# Substitution by substitution: a nanobody against a Streptomyces DUF5642 protein

The target is a DUF5642 domain-containing protein from Streptomyces.

Target sequence: MPATASGGRSLVDAVVFTPADWGRGFTARNPAESTPGTWAVLDGDCRWQRERLPAGVLAGLSRYSVRRDAGGAGSVTVTAVATVHASVTSADGQLVTTLEEVLRCPEQRPRDGELISGLTSTGTPFGAREQNYADDSVLEVGLYAERGGAAQPYRWMLARLGTVVVAVSVTGSKNHPQAELDQLGGNALARMLERVRQRLEAK

Starting nanobody, numbered sequentially along the chain: QLQLVESGGGLVQAGGSLRLSCTASGSTYQVGWFRQGPGKEREFVAVILPDGSSSYYVDSVKGRFTISRDNAKNTLYLQMNSLKSEDTAVYYCAASRQLDDKVKPYWGKGTRVTVSS

Computed backbone of the complex, before any changes:
Amino acid sequence: MPATASGGRSLVDAVVFTPADWGRGFTARNPAESTPGTWAVLDGDCRWQRERLPAGVLAGLSRYSVRRDAGGAGSVTVTAVATVHASVTSADGQLVTTLEEVLRCPEQRPRDGELISGLTSTGTPFGAREQNYADDSVLEVGLYAERGGAAQPYRWMLARLGTVVVAVSVTGSKNHPQAELDQLGGNALARMLERVRQRLEAK
Amino acid sequence: QLQLVESGGGLVQAGGSLRLSCTASGSTYQVGWFRQGPGKEREFVAVILPDGSSSYYVDSVKGRFTISRDNAKNTLYLQMNSLKSEDTAVYYCAASRQLDDKVKPYWGKGTRVTVSS
């Protein structure tokens, strides 16, 4: 288990999916990564803010990627996140906070001109399969829209392994069957969890 | 439009137990409990997933409180054991439900729990 910010930073750098990890055709968005030493916090008005990491959180990293399909077939937009906590209690608290946020704010504003809506927390991102990927997990589903754009399916898949929380989001278009988007997100989450497991077990 | 009615609050001595209930006037998605102590901000207590498969708690109540739901009765419960003076608060039931094209949060009026030492 990392015990320092430096150890935590090393872990998130190694674990969080890059565009190449997502597969062929994925490239970095602008920005490609979150600001160091910050994480996302939902405020009392259901707006997402970036705040400095609190004392119990050692490191966090988000990477943003996109695949623009040929022939006007639309885009697949993905985010990969990892957060390293000083304790299991703090890491579990982040998962609990995610559930509180959806109950309080089924509509959320990530940025001006963007809306996430219709949010519900449900099941597990791994379906009915065994929970051997993580200690606990949550699947959140809803809709995402940009100003002037059509609403698209939105998924937020989050899992905890020890003191580490990993998450992914996947947004596509009507040209992307939801089952393919769910498989993309679930596979990415499982692969990031395997990277976490290997690092937590290494000596 | 969705109505949530809490019950089961009251005065109890430290170490005692209470069971809160919340009855909804219709079906719900996520349901949970929040509380607001004297002079404090409202805080999250517990949530249970729609199918009842998993429940989650703020750390200060883990092992003492148990959330459950009976979807056939549209009722949410909070069993509170080993109560402490810090648990003194108005307890609010919260639920989400689809209204037209939107999922909206709904809140009950609250039920008061007072834990005396």

The structures and binding effects described here may be plausible, but all are computed rather than measured.

## Tyr29Asn and Val47Trp

The Tyr29Asn and Val47Trp mutant is compared with the starting nanobody, our first reference, and its predicted binding is far worse. Binder Val47 rests against target Leu99, while the much larger tryptophan also reaches Leu103 and Ser121. Asn29 only grazes target Thr120, where the tyrosine packed.

The binder shifts, and its Tyr56 loses a hydrogen bond to target Asp136. Crowding by the tryptophan could explain this, though the substitutions are not tested separately. Neither is kept.

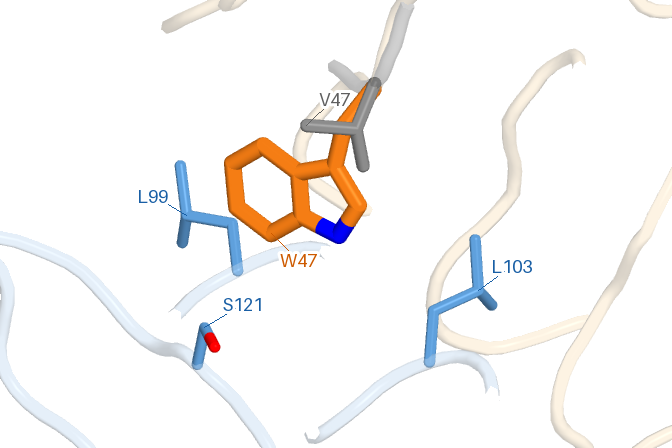
Val47Trp, with the old side chain in gray, the new one in orange, and target Leu99, Leu103 and Ser121 in blue. Throughout, dashed lines are the polar contacts of just the one model drawn; the text counts only contacts that most of the models share.

## Gln30Leu and Pro50Ala

If Gln30Leu and Pro50Ala are made, the nanobody is expected to bind far worse. In the reference, Gln30 lies against target Thr120 and Pro50 brushes target Ser121. The mutant cannot be placed reliably on the target, so there are no new contacts to explain the loss or assign it to either change. The reference stands.

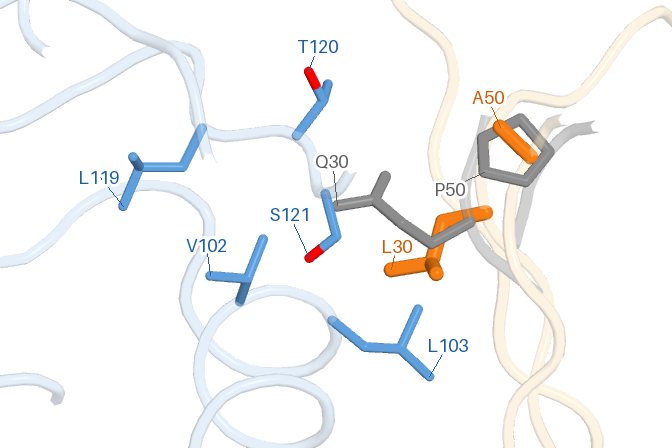
Gln30Leu and Pro50Ala, overlaid on the reference pose near target Leu103, Thr120 and Ser121.

## Val31Met

Following Val31Met, the modelled complex is about equally stable. Valine and methionine both just skim target Leu103, so the longer chain finds no extra packing. Binder Gln30 stops packing against target Thr120, as does binder Tyr56 against target Asp136, at no evident cost. Valine stays.

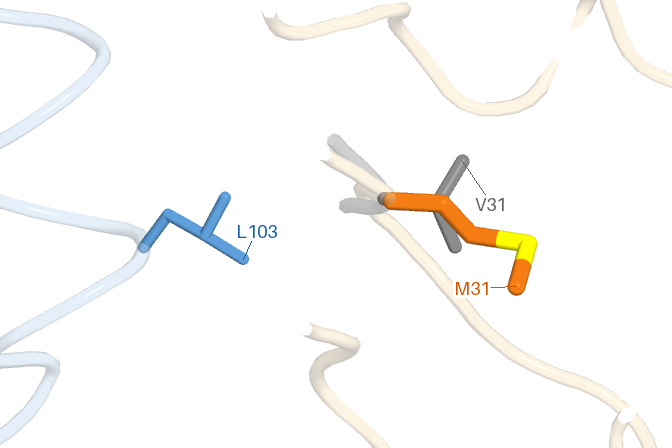
Val31Met beside target Leu103.

## Tyr29Asn and Ser54Lys

Predicted binding after Tyr29Asn and Ser54Lys improves greatly. Ser54 has no consistent partner, but the long, positively charged lysine forms salt bridges with target Glu130 and Asp136 and a hydrogen bond to the backbone of Ser137. Asn29 preserves the packing against target Thr120 and adds a hydrogen bond to it. Binder Gln30 moves from target Thr120 to Leu103, while binder Asp59 and Val103 lose touch with target Thr89 and Gly118, respectively.

Matching an acidic patch with a positive charge is an attractive explanation, although Asn29 may contribute too. Both substitutions enter the new reference.

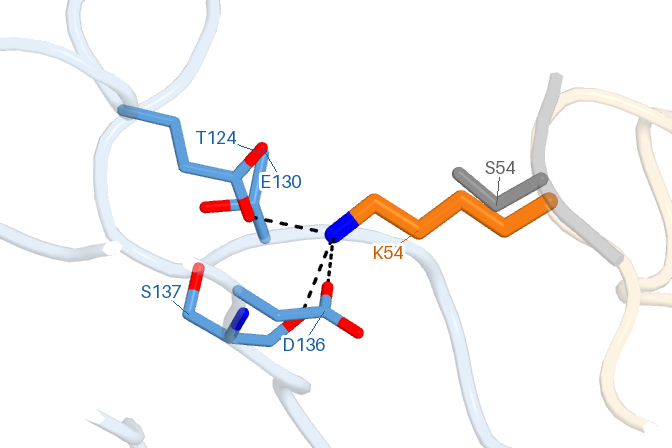
Ser54Lys with target Thr124, Glu130, Asp136 and Ser137.

## Leu49Val and Ser96Arg

In the predictions, Leu49Val with Ser96Arg appears to compromise binding. Valine retains leucine's contact with target Ser121. Ser96 has no stable contact, whereas arginine meets target Pro106 and hydrogen-bonds to the backbone of Leu119.

Elsewhere, binder Tyr56 gains target Val138, but binder Ala94 and Pro105 come away from target Leu103 and Pro106. The arginine may be making its contacts at the expense of existing ones, though the valine could share the blame. The pair is dropped.

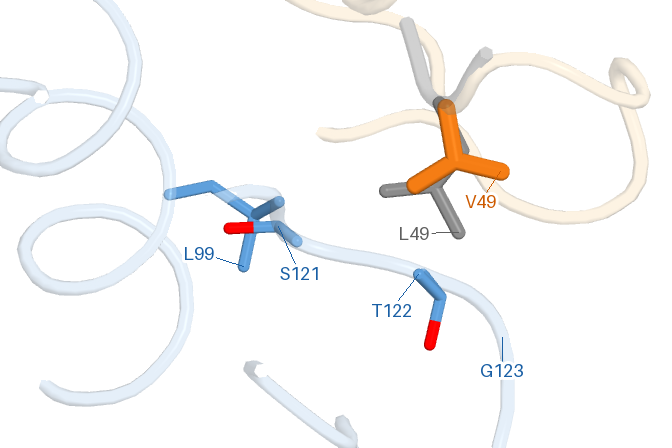
Leu49Val near target Leu99, Ser121, Thr122 and Gly123.

## Gly32Met and Ser96Val

Set against the reference, the Gly32Met and Ser96Val mutant has far worse predicted binding. Gly32 originally sits just within reach of target Leu103, and Ser96 has no regular partner. No dependable bound arrangement emerges for the mutant, leaving the cause open. A methionine may simply not fit where glycine had no side chain. Neither change is carried forward.

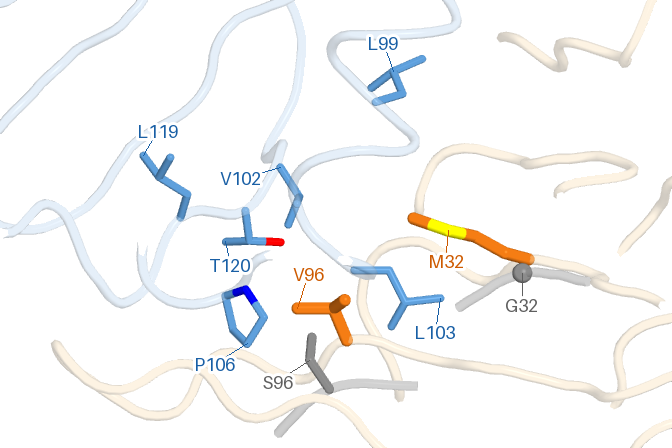
Gly32Met and Ser96Val near target Val102, Leu103 and Pro106.

## Tyr56Ile and Lys102Asn

With Tyr56Ile and Lys102Asn in place, the nanobody is predicted to bind far more weakly. Tyr56 does double duty, covering the target's hydrophobic helix residues Val96 and Leu99 while packing against and hydrogen-bonding to Asp136 on a strand. Isoleucine keeps only the helix contacts. Binder Lys102 grazes target Glu107, and asparagine loses even that.

Losing the tyrosine's link to Asp136 seems the likelier cause, but the missing charge may also matter. The reference is unchanged.

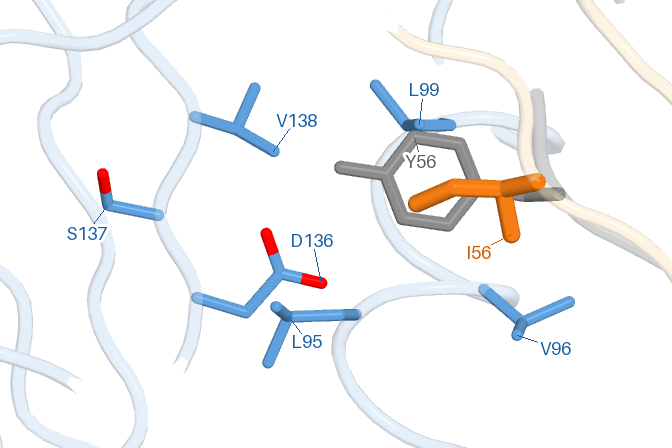
Tyr56Ile with target Val96, Leu99 and Asp136.

## Gln30Met

After Gln30Met, the complex is computed to be more stable. Glutamine packs against target Leu103 alone. Methionine spreads across Leu99, Val102 and Leu103 on the target's helix and Thr120 and Ser121 on its strand, although binder Leu49 gives up its contact with Ser121.

A flexible, nonpolar chain seems well suited to the space between helix and strand. The earlier leucine came with Pro50Ala, so we cannot tell whether other hydrophobic residues would serve. Met30 joins the reference.

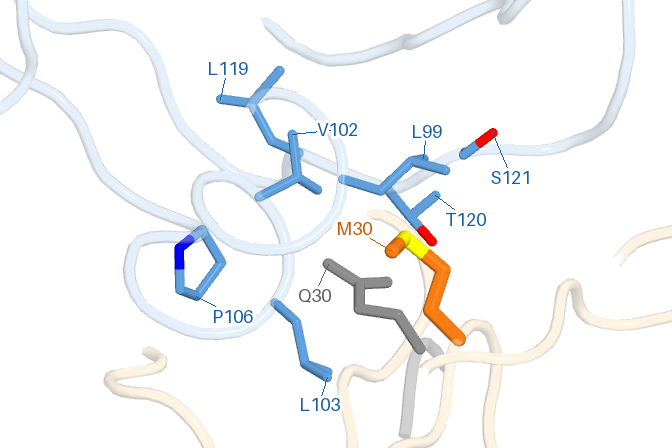
Gln30Met among target Leu99, Val102, Leu103, Thr120 and Ser121.

## Ser96Lys

Modelled binding deteriorates after Ser96Lys. The serine now lightly touches target Leu103 and Thr120. Lysine instead reaches target Pro106 and hydrogen-bonds to the Leu119 backbone, just as arginine did, and binder Leu49 regains target Ser121.

These added contacts do not explain a loss. One inference that fits both lysine and arginine is that partly burying a long, charged chain here costs more than a hydrogen bond repays. The lysine is not kept.

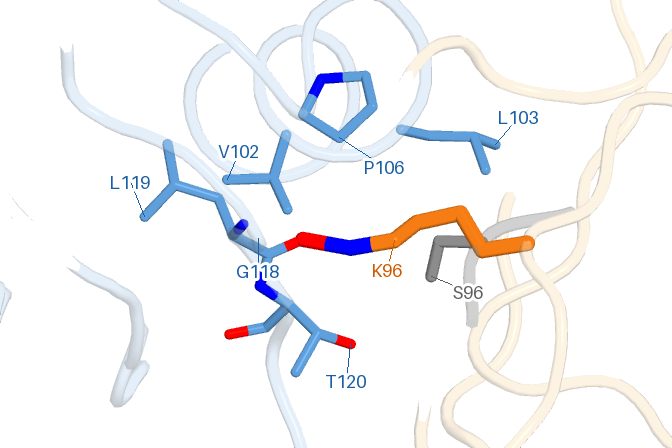
Ser96Lys near target Leu103, Pro106, Leu119 and Thr120.

## Leu49Phe, Ser96Thr and Asp100Arg

Together, Leu49Phe, Ser96Thr and Asp100Arg appear neutral for predicted binding. Leu49 rests on target Gly123, and phenylalanine extends that footprint to Leu99, Ser121, Thr122 and Val138. Thr96 packs against target Leu103 and Pro106, where serine made only light contact with the target. Binder position 100 has no lasting partner with either charge.

Binder Val103 picks up target Gly118, but binder Met30 loses target Leu99, so gains and losses may cancel. The reference stays.

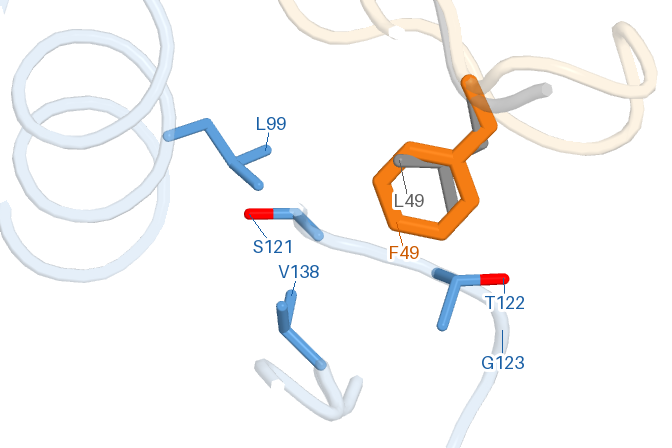
Leu49Phe with target Leu99, Ser121, Thr122, Gly123 and Val138.

## Leu49Phe and Leu99Phe

Compared with the reference, the Leu49Phe and Leu99Phe mutant is judged equivalent in predicted binding. Phe49 keeps target Gly123 and adds target Leu99. The binder's own Leu99 lies against target Gly118 and Gly142, contacts that phenylalanine does not maintain.

Binder Lys54 gains target Thr124, and binder Pro105 loses target Arg104. Again a mutant with a ring at position 49 offers no net benefit, and it is set aside.

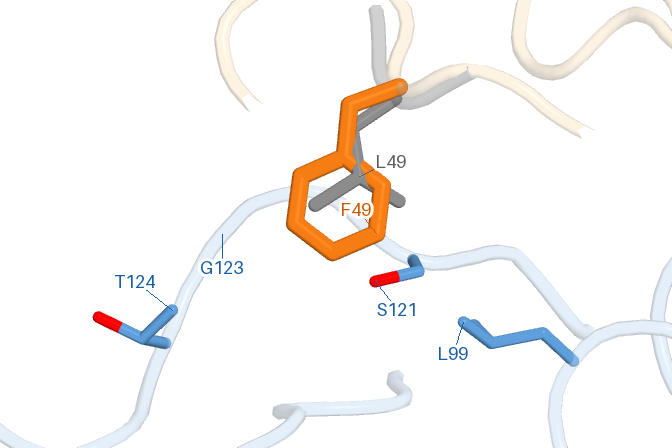
Leu49Phe beside target Leu99, Ser121, Gly123 and Thr124.

## Val103Ile

If Val103Ile is made, the nanobody is expected to bind about equally well. Valine sits against Pro106 in a target loop, and the slightly larger isoleucine also reaches target Gly118 and Thr120. Meanwhile, binder Pro105 parts from target Arg104. The extra packing may be worth little, or be offset by that loss. The reference does not change.

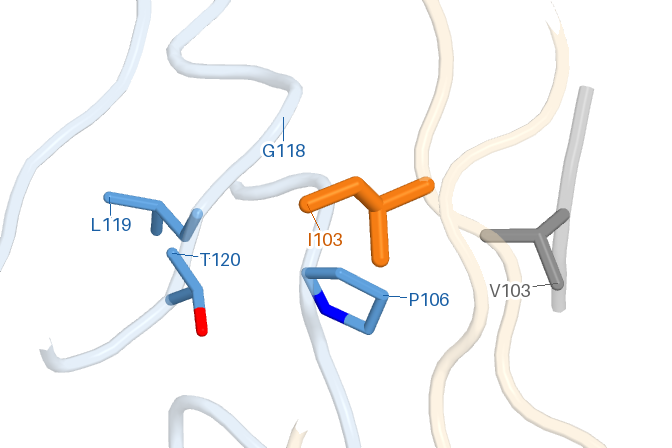
Val103Ile near target Pro106, Gly118 and Thr120, with the old binder overlaid on the new pose.

## Pro50Met, Val103Ile and Lys104Tyr

Following Pro50Met, Val103Ile and Lys104Tyr, the modelled complex is less stable. Met50 loses proline's faint contact with target Ser121. Ile103 adds target Gly118 to Pro106, while Tyr104, like the lysine, only brushes that proline. Binder Pro105 again loses target Arg104.

The contacts offer no clear cause. Since Val103Ile alone is neutral, suspicion falls on its companions, perhaps on losing the backbone constraint of Pro50. This mutant is discarded.

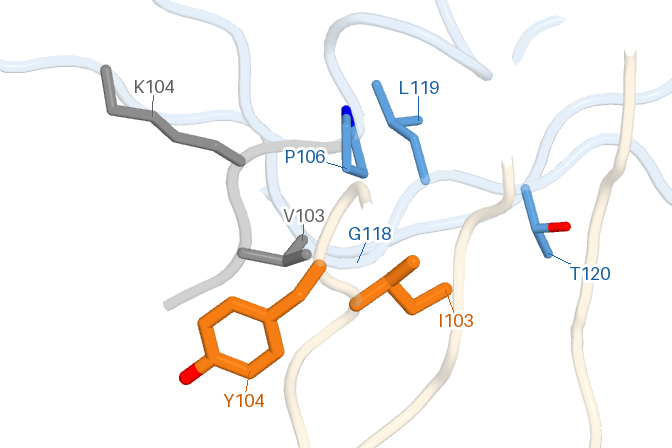
Val103Ile and Lys104Tyr near target Pro106 and Gly118, with the old binder laid onto the new pose.

## Ser53Gly and Leu99Val

Computed binding remains comparable after Ser53Gly and Leu99Val. Position 53 has no persistent target contact before or after. Shortening binder Leu99 removes its packing against target Gly118 and Gly142, while binder Val103 gains Gly118. The leucine's contacts look dispensable, but neither substitution is adopted.

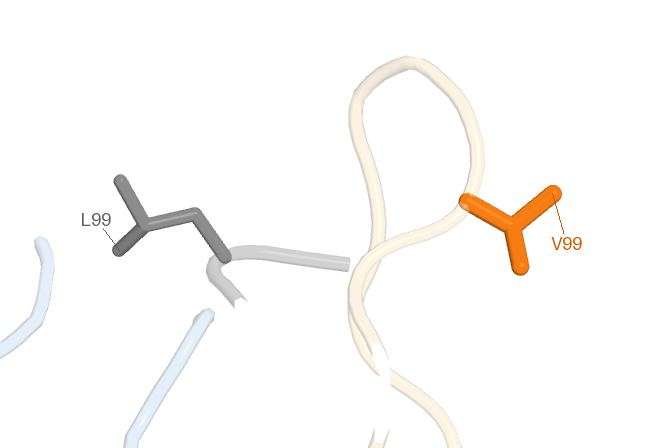
Leu99Val, with the old binder overlaid on the new pose and no target residue close enough to draw.

## Asn29Asp and Leu99Asp

According to the predictions, Asn29Asp with Leu99Asp appears neutral. Asp29 only skims target Thr120, where asparagine packed, and Asp99 lets go of target Gly118 and Gly142. Binder Pro105 also loses target Arg104.

Aromatic, small and acidic replacements at binder position 99 have now all appeared in neutral mutants, suggesting that it contributes little. The reference holds.

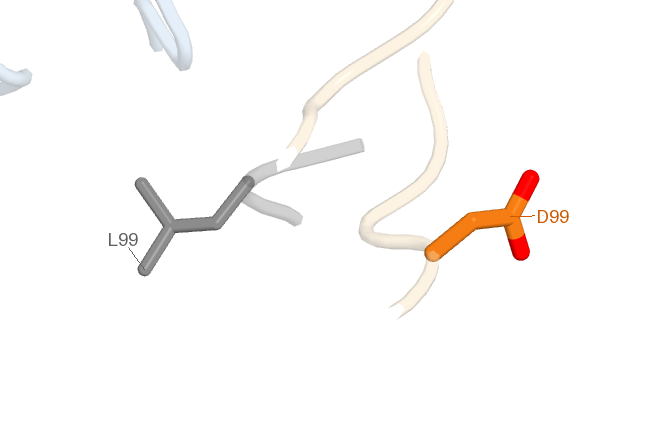
Leu99Asp, with the old binder superimposed on the new pose and no target residue near enough to show.

## Val31Ala, Ser96Thr and Val103Ile

Weighed against the reference, the Val31Ala, Ser96Thr and Val103Ile mutant has better predicted binding. Ala31, like valine, hardly touches target Leu103. Thr96 turns serine's glancing contact with that leucine into packing, and Ile103 extends from target Pro106 to Gly118 and Thr120. Binder Met30 loses target Leu103, and binder Pro105 loses target Arg104.

Modest increases in size may fit this surface well. However, Val103Ile is neutral alone and Ser96Thr has appeared in a neutral mutant, so the credit belongs to the combination, which becomes the reference.

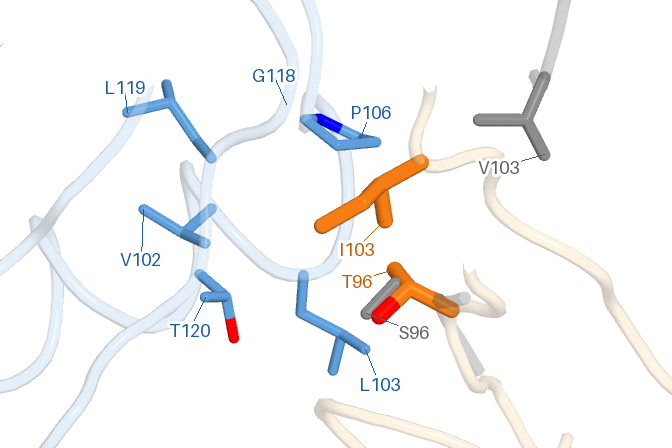
Ser96Thr and Val103Ile near target Leu103, Pro106, Gly118 and Thr120, with the old binder overlaid on the new pose.

## Pro105Gly

With Pro105Gly, the nanobody is predicted to bind about as well as before. The binder's proline packs against target Pro106, which glycine scarcely reaches. Neither that packing nor the ring's rigidity seems essential, but removing them brings no gain, so proline stays.

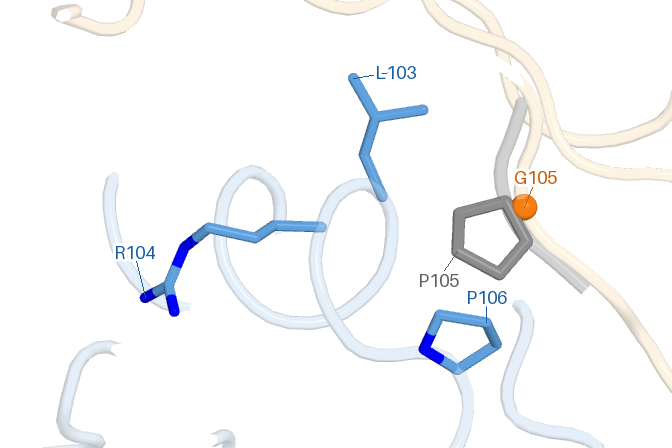
Pro105Gly beside target Leu103, Arg104 and Pro106.

## Ile103Ser

After Ile103Ser, the computed stability of the complex is about the same. Serine trades isoleucine's contacts with target Pro106, Gly118 and Thr120 for contact with Glu107. Binder Pro105 regains target Arg104, while binder Thr96 loses target Leu103. This region appears to accept more than one arrangement, and isoleucine is retained.

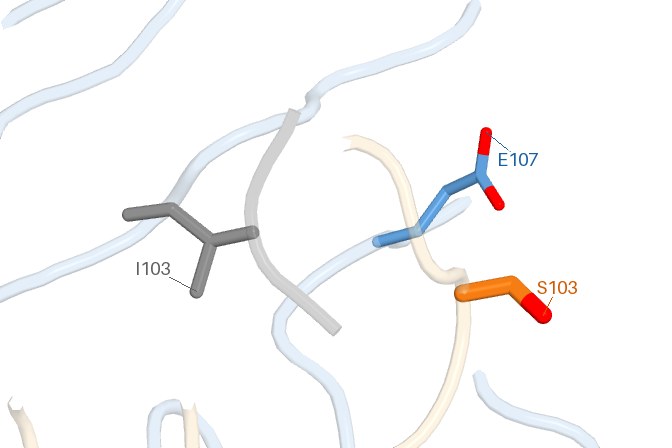
Ile103Ser beside target Glu107, with the old binder laid onto the new pose.

## The resulting design

The best design overall carries Tyr29Asn, Gln30Met, Val31Ala, Ser54Lys, Ser96Thr and Val103Ile. It is predicted to bind far better than the starting nanobody, and its interface is modelled with confidence.

Final sequence: QLQLVESGGGLVQAGGSLRLSCTASGSTNMAGWFRQGPGKEREFVAVILPDGSKSYYVDSVKGRFTISRDNAKNTLYLQMNSLKSEDTAVYYCAATRQLDDKIKPYWGKGTRVTVSS

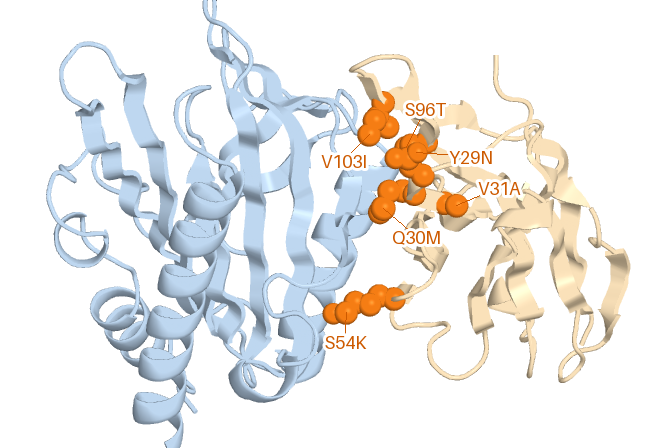
The final complex, with the target in pale blue, the binder in pale orange and the side chains that differ from the start as orange spheres.

## What this target wants from a binder

The predictions favor nonpolar cover for the target helix that carries Val96, Leu99, Val102 and Leu103. Binder Phe34, Phe44, Val47, Leu49 and Ala94 supply much of it. Methionine at position 30 links that helix to target Ser121 and is the only substitution shown to help on its own.

They also favor partners for the target's acidic residues. Binder Lys54 pairs with target Glu130 and Asp136, and binder Lys62 with target Asp92. Tyrosine at position 56 combines a ring for the helix with a hydrogen bond to Asp136.

Near the target's Pro106 loop, the preferred combination includes a small, uncharged threonine at binder position 96 and isoleucine at 103, along with alanine at 31. Binder positions 99, 103 and 105 nevertheless tolerate change.

The predictions argue against long, positive side chains at binder position 96, even when they add contacts. With less certainty, because these changes came with others, they also argue against bulky residues at 32 and 47 and against replacing Pro50 or Tyr56.